# Side-chain recognition between a minibinder and a PemK/MazF toxin

The target is a bacterial PemK/MazF family toxin from a type II toxin-antitoxin system.

Target sequence: MTPEQRTIVLIPVPFSDFSSTKRRPVLVLSTTAHNLRSEDVLVAAITSKLTRQRNSIRITAADLEQGTLKRDSLVRADKIYTLSKSLLLKQFGKLSEAKFRRVLSALDKVLGR

Starting minibinder sequence: DPEEEFEEAALQFLSSVTSARKRVRRSPKLSMAKFDRVVQRGFELAVEQGTFAGAFELVREFLSQ

Predicted structure:
Amino acid sequence: MTPEQRTIVLIPVPFSDFSSTKRRPVLVLSTTAHNLRSEDVLVAAITSKLTRQRNSIRITAADLEQGTLKRDSLVRADKIYTLSKSLLLKQFGKLSEAKFRRVLSALDKVLGR
Amino acid sequence: DPEEEFEEAALQFLSSVTSARKRVRRSPKLSMAKFDRVVQRGFELAVEQGTFAGAFELVREFLSQ
């Protein structure tokens, strides 16, 4: 599937206990045009662990245009990965444009822009 | 936090797998079916060992043949 920018998608993550059911959310950073033409997408890690972290943006259920969020989470603007579209299991939600701009601003800060 | 470190390593491994699949696809020598089994074995090994060092090594060795 080809995700849109700002979507939260689930990917498979290995587990420490033989369970294969854990799914981790990531935020799609790359533009929809890029995602259409490439096998890969650029994503930022999301964690439900709300510890002190630089370059993180807190997101809540109110920040989603689509989908639900079971727990408040942090988008790690400094934890960015290139992942194949074949790893994307399901769209979980879509972040509001306003909050997504906050994520991009945090990333700009990391990049010195 | 050991659990968060393991999950971050899993993302790094999946990113590495993403890159490696392109090399396997372009190689007349390497099999995608065998590569997928190596990746699965890497996941299993990481669960057994609590770290992804062995998983990265399995993929690197597969790519080196």

All structures and binding outcomes here are computed predictions, not measurements.

## 1. Candidate L14I

L14I, in the binder's first helix, is computed to be unfavorable, and the starting design remains the parent sequence. Leucine rests against target Leu87, whereas isoleucine only grazes that residue and target Pro12, Val13 and Leu83. Binder Phe52 also loses its contact with target Pro14. Because the two side chains are isomers, the result suggests that shape matters here.

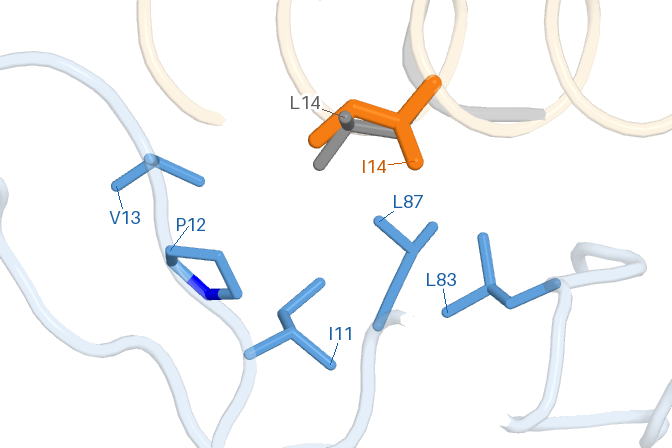
L14I, with the old side chain in gray, the new one in orange, and target Ile11, Pro12, Val13, Leu83 and Leu87 in blue. The close-ups each come from a single predicted structure, whose polar contacts are dashed; the discussion ignores those that don't recur across predictions.

## 2. Candidate L11F

The first-helix mutation L11F is computed to be neutral and is not carried forward. Leucine lies against target Ile11, Arg24 and Tyr81; phenylalanine gives up Arg24 and reaches target Val26 and Ala45. This largely nonpolar strand surface apparently has room for a ring. Hydrogen bonds shift too, with binder Glu8 and Arg21 making new ones while binder Ser15 releases the backbone of target Thr82.

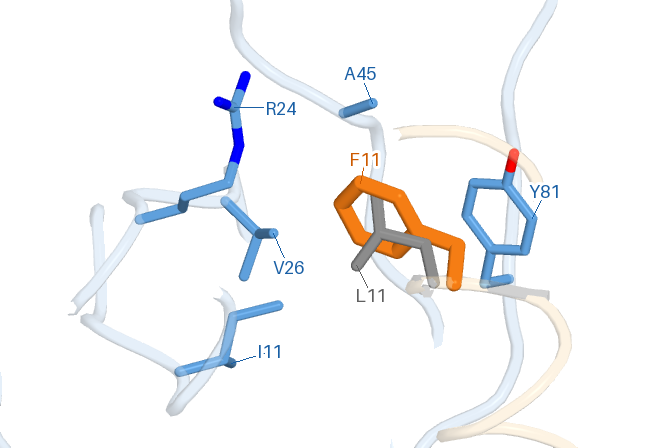
L11F beside target Ile11, Arg24, Val26, Ala45 and Tyr81.

## 3. Candidate L11Y

With L11Y, predicted binding is essentially unchanged, so the parent sequence keeps leucine. Tyrosine meets target Ile11, Val26, Ala45 and Tyr81, just as phenylalanine does, and binder Ser15 again loses its hydrogen bond. The added hydroxyl brings no evident benefit.

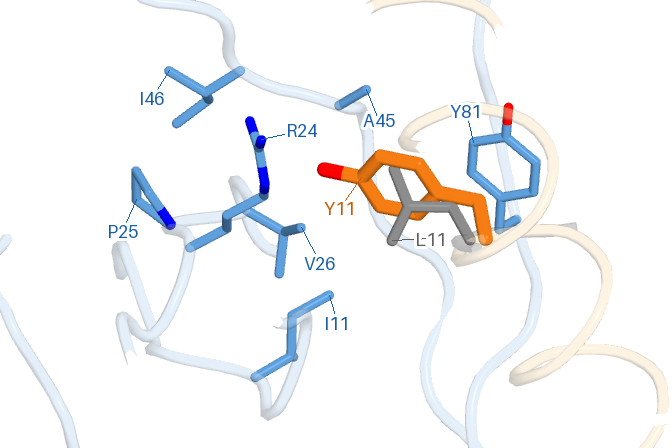
L11Y among target residues including Ile11, Arg24, Val26, Ala45 and Tyr81.

## 4. Candidate L14F

L14F is computed to be unfavorable and is set aside. The ring preserves leucine's contact with target Leu87 and adds target Pro12, while binder Val47 parts from target Ser16. One possibility is that the extra bulk disturbs how the rest of the binder sits.

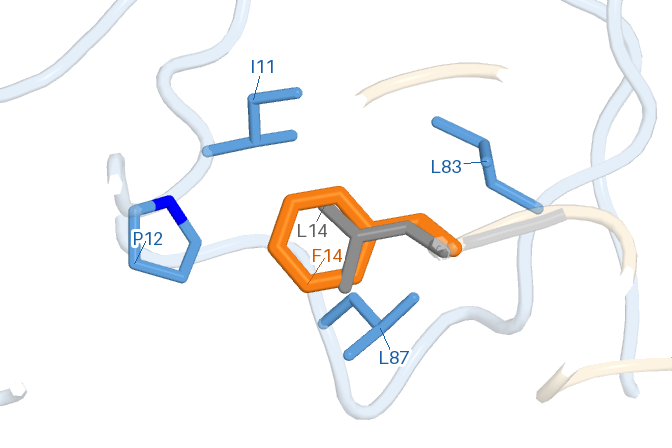
L14F with target Ile11, Pro12, Leu83 and Leu87.

## 5. Candidate Q12R

The computed effect of Q12R, in the first helix, is neutral, and the parent sequence stands. Glutamine leans on target Tyr81, which arginine scarcely reaches. The new charge finds no partner, and the original contact seems to contribute little.

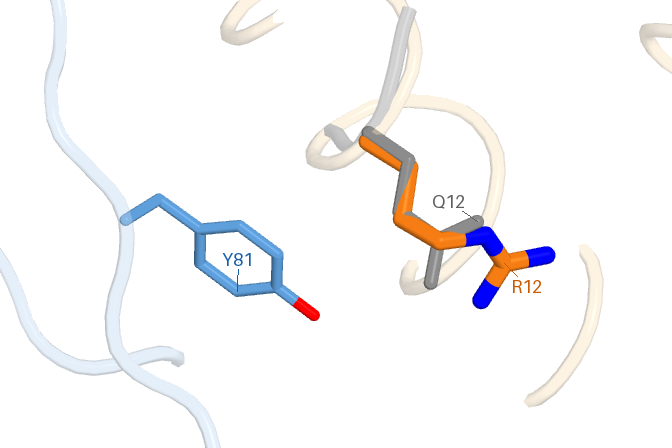
Q12R next to target Tyr81.

## 6. Candidate F6Y/L14V

Together, the first-helix mutations F6Y/L14V are computed to be unfavorable, and the pair is dropped. Binder Phe6 only brushes target Pro14, and tyrosine makes similarly faint contact along target Pro14, Phe15 and Ser16. At position 14, valine retains target Leu87 and adds target Leu83. Elsewhere, binder Val47 and Phe52 lose target Phe15 and Pro14, respectively. A penalty from valine would agree with the other replacements of binder Leu14, but this candidate cannot separate the two mutations.

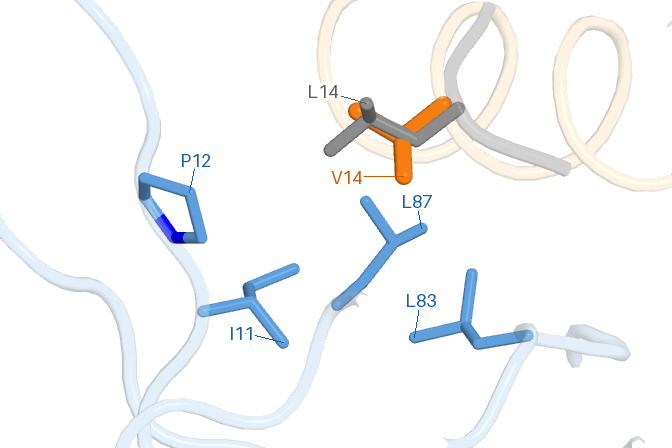
L14V with target Ile11, Pro12, Leu83 and Leu87.

## 7. Candidate E4R

Reversing a first-helix charge with E4R is computed to be unfavorable, so glutamate stays. It lies loosely by target Thr47 and Arg76, whereas arginine only skims target Gln53. Binder Val47 also loses target Phe15 and Ser16. A positive side chain probably suits the neighborhood of target Arg76 poorly, since charges interact even without close contact.

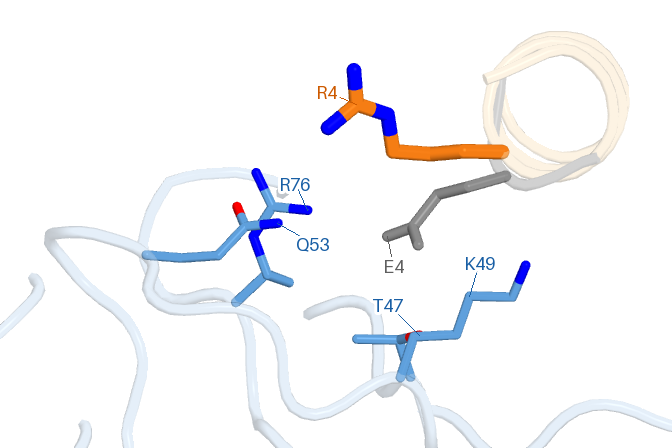
E4R near target Thr47, Lys49, Gln53 and Arg76.

## 8. Candidate E8Q

E8Q, one helical turn farther along, is computed to be neutral and is not retained. Glutamate forms salt bridges with target Arg76 and Lys79; uncharged glutamine simply lies against the lysine. These bridges may yield little net benefit, as is common when charged groups must shed water to pair.

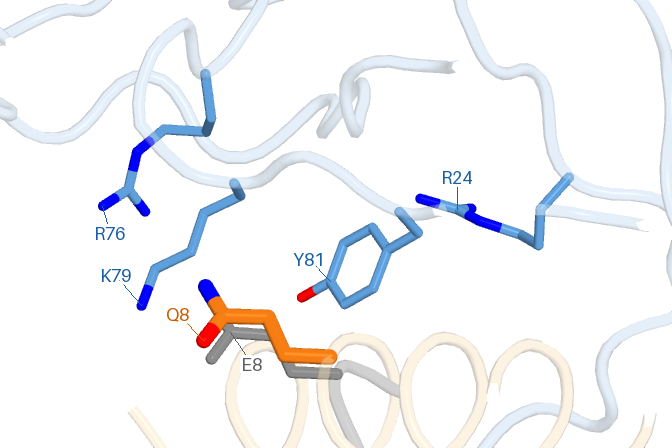
E8Q with target Arg24, Arg76, Lys79 and Tyr81.

## 9. Candidate L11S

For L11S the computed outcome is unfavorable, leaving the parent sequence as it is. Serine touches target Tyr81 and hydrogen-bonds to target Arg24, but lacks leucine's contact with target Ile11. The salt bridge from binder Glu7 to target Arg24 also disappears. As leucine, phenylalanine and tyrosine fare alike, the position appears to need nonpolar bulk.

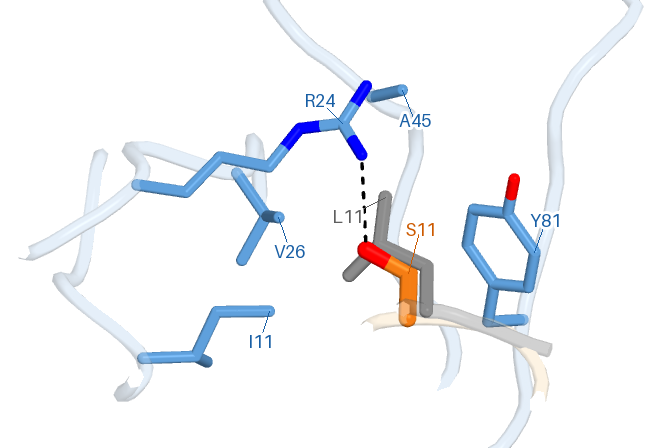
L11S beside target Ile11, Arg24, Val26, Ala45 and Tyr81.

## 10. Candidate R21K

R21K, late in the first helix, is computed to be favorable and enters the parent sequence. Arginine has no consistent partner in the starting design, whereas lysine hydrogen-bonds to Ser86 in a target helix. Binder Asp1 meanwhile stops resting against target Lys49. With the charge conserved, the gain may come from the shorter side chain placing its donor more suitably.

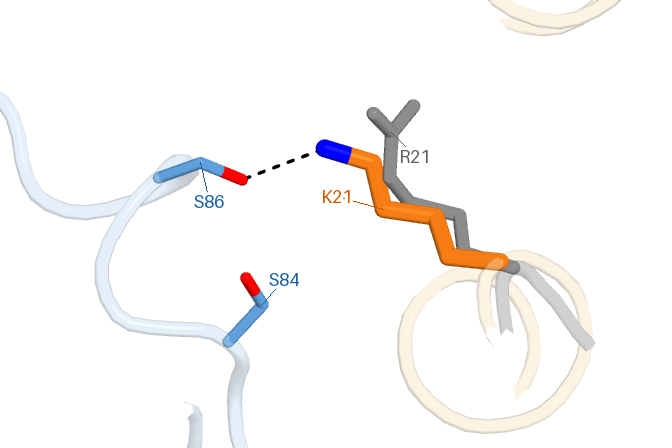
R21K near target Ser84 and Ser86.

## 11. Candidate F6Y

Made alone on the new parent sequence, F6Y is computed to be favorable and is carried forward. In this background phenylalanine already sits against target Pro14. Tyrosine keeps that contact, adds target Phe15 and hydrogen-bonds to the backbone of target Pro14, plausibly fastening the ring to this loop through its hydroxyl. This points to L14V as the liability in candidate 6, although the backgrounds differ.

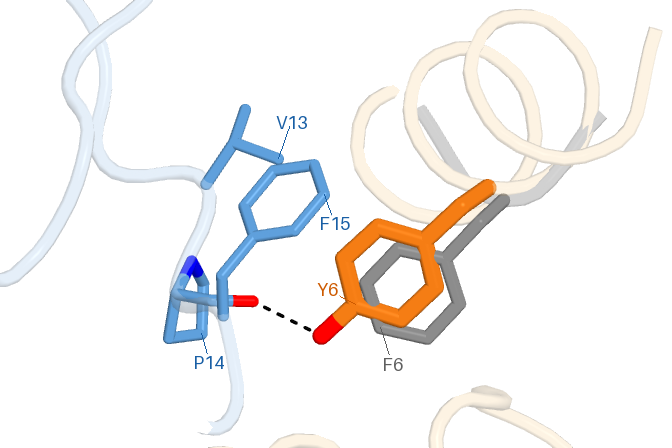
F6Y alongside target Val13, Pro14 and Phe15.

## 12. Candidate F43H

In the second helix, F43H is computed to be neutral, and the parent sequence remains F6Y/R21K. Phenylalanine spans target Pro12 and Pro14, while the smaller, more polar histidine meets only the latter. A large hydrophobic ring thus seems dispensable here.

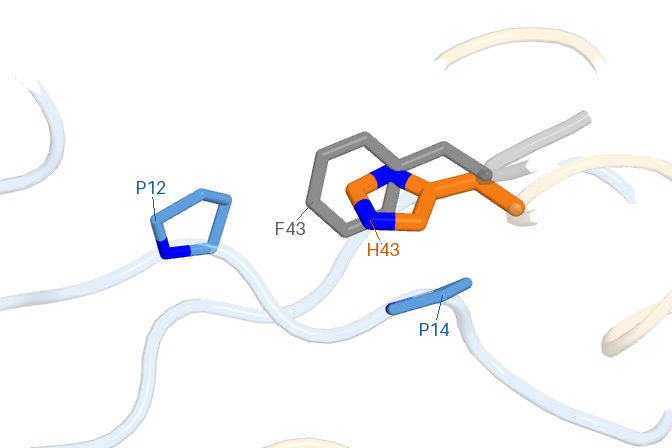
F43H with target Pro12 and Pro14.

## 13. Candidate E3Q

E3Q, near the start of the first helix, makes no appreciable computed difference and is not adopted. Glutamate's salt bridges to target Arg24 and Lys49 give way to a glancing contact with target Asp17, while binder Glu8 settles against target Lys79. As at position 8, the charge pairs appear to be expendable.

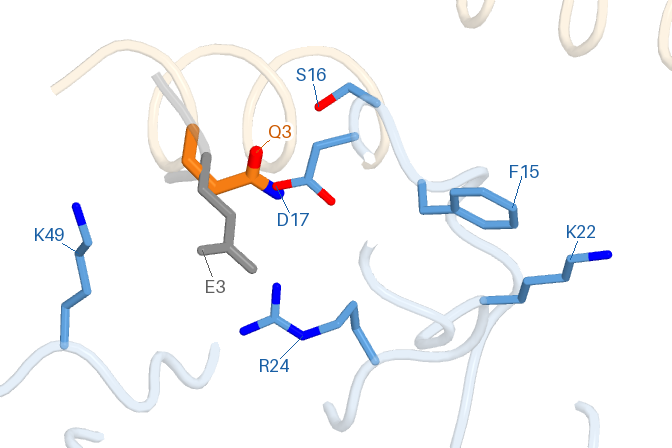
E3Q among target residues including Asp17, Lys22, Arg24 and Lys49.

## 14. Candidate L14I

On the F6Y/R21K parent sequence, L14I is computed to be strongly unfavorable and is discarded. Leucine now nestles among target Ile11, Pro12 and Leu87; isoleucine keeps only the last and turns to target Leu83. Binder Leu11 loses target Ala45, and the salt bridges of binder Glu3, Glu4 and Glu7 rearrange. Branching next to the backbone may fit this site poorly enough to shift the helix.

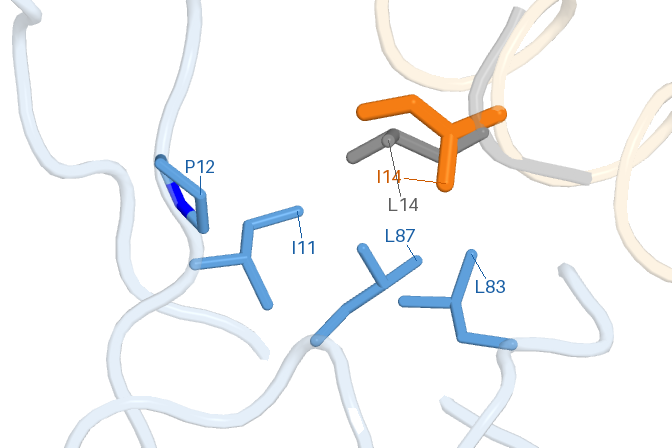
L14I with target Ile11, Pro12, Leu83 and Leu87.

## 15. Candidate E3D

Shortening the acid with E3D is computed to be neutral, so the parent sequence is unchanged. Aspartate keeps the salt bridge to target Lys49 but not the one to target Arg24. Together with E3Q, this suggests that neither length nor charge is critical at position 3.

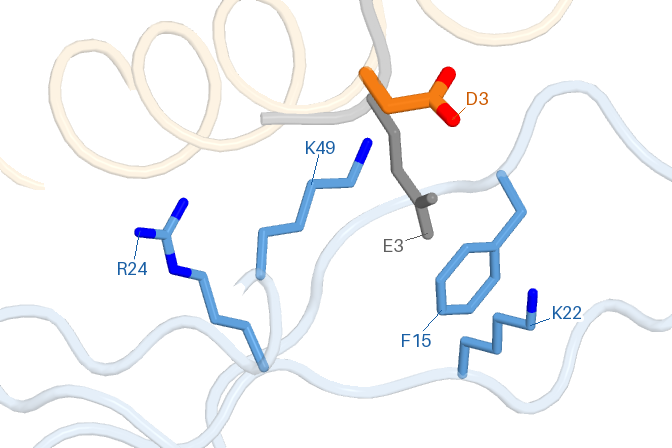
E3D near target Phe15, Lys22, Arg24 and Lys49.

## 16. Candidate E8D

E8D leaves predicted binding about level and is not kept. Both acids pair with target Lys79, and aspartate also lies against it. Binder Glu4 gains a bridge to the same lysine, whose flexibility may let it accommodate either acid at position 8.

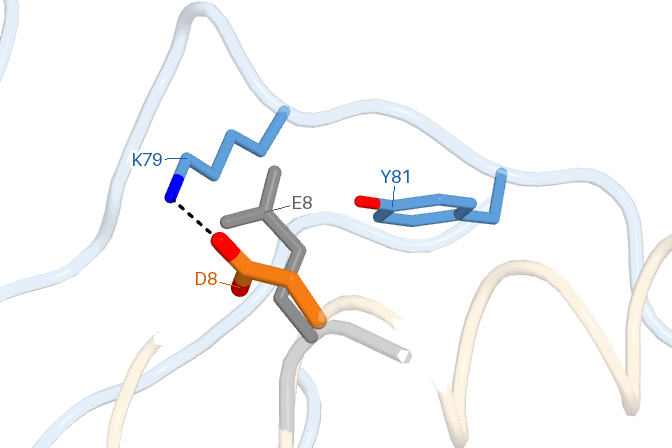
E8D beside target Lys79 and Tyr81.

## 17. Candidate D1F

At the binder's N-terminus, D1F is computed to be unfavorable, and aspartate is retained. In the current parent sequence it forms a salt bridge with target Lys49, whereas phenylalanine hardly reaches target Ser16. Binder Glu3 also loses its bridge to that lysine, and binder Leu14 loses target Ile11. The cost may reflect leaving the lysine without either acid while offering the ring nowhere to bury itself.

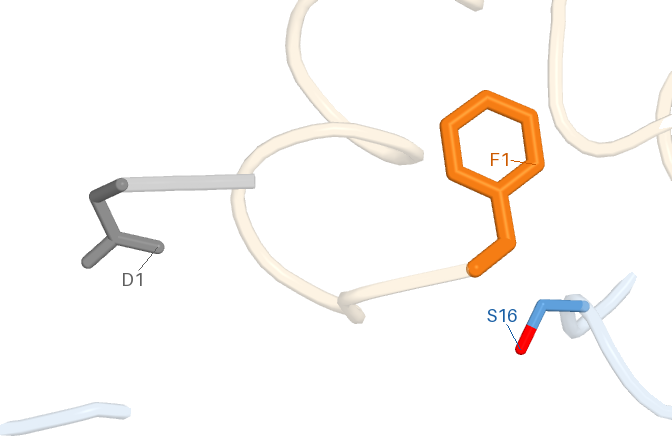
D1F near target Ser16, with the old binder superimposed on the new pose.

## 18. Candidate F43M/V47A

The second-helix pair F43M/V47A is computed to be favorable, and both mutations join the parent sequence. Methionine covers target Pro12 and Pro14 as phenylalanine does. Valine touches target Pro14, Phe15 and Ser16, but alanine keeps only the proline. Elsewhere, binder Glu8 comes to rest on target Lys79, and binder Lys22 gains a salt bridge to target Glu39. Less bulky side chains may let the binder seat better, but the local contacts do not explain the gain, and neither mutation can be credited alone.

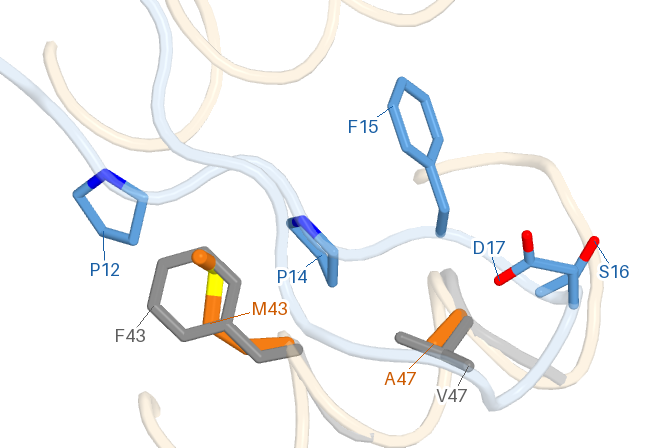
F43M/V47A with target Pro12, Pro14, Phe15, Ser16 and Asp17.

## 19. Candidate E48N

E48N, also in the second helix, is computed to be neutral and is left out. Glutamate has no lasting contact with the target, and asparagine only grazes target Phe18, consistent with a position on the rim of the interface.

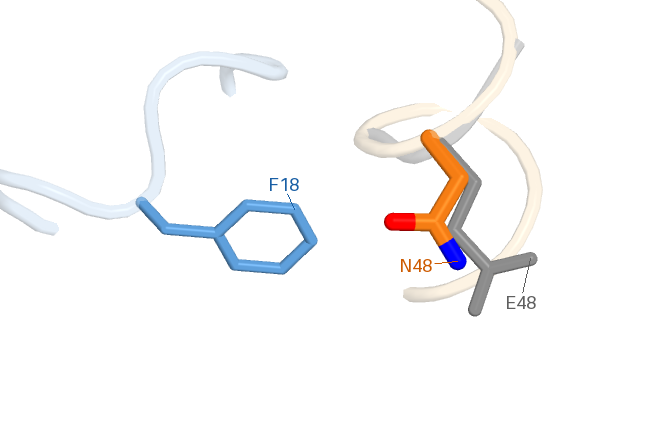
E48N near target Phe18.

## What the target wants from a binder

The best design carries F6Y/R21K/F43M/V47A. It is computed to be far more favorable than the starting design, and its interface is predicted with confidence.

Final sequence: DPEEEYEEAALQFLSSVTSAKKRVRRSPKLSMAKFDRVVQRGMELAAEQGTFAGAFELVREFLSQ

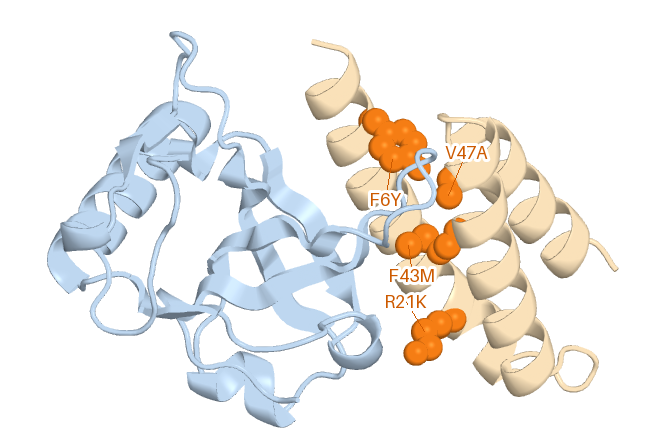
The final complex, with the target in pale blue, the binder in pale orange and the side chains of F6Y/R21K/F43M/V47A as orange spheres.

The predictions favor a first helix with a nonpolar center laid across the target's strands. Binder position 14 prefers leucine, which fits among target Ile11, Pro12 and Leu87, while position 11 accepts leucine, phenylalanine or tyrosine. Binder Ser15 and Thr18 hydrogen-bond to the target backbone at Thr82 and Ser84, though no candidate tests them.

Around target Pro14, the favored arrangement is tyrosine at binder position 6, supplying both a ring and a hydrogen bond, with methionine and alanine together at positions 43 and 47. Near target Ser86, lysine is preferred to arginine at binder position 21.

Complementary charges flank the center. The binder's acidic N-terminal stretch faces target Arg24, Lys49, Arg76 and Lys79, while binder Lys22 and Arg25 meet the acidic patch of target Glu39 and Asp40. Binder positions 3 and 8 each tolerate glutamine or aspartate.

The predictions argue against β-branched or aromatic residues at binder position 14, a small polar residue at 11, a positive charge at 4 and a hydrophobic ring in place of the acid at 1.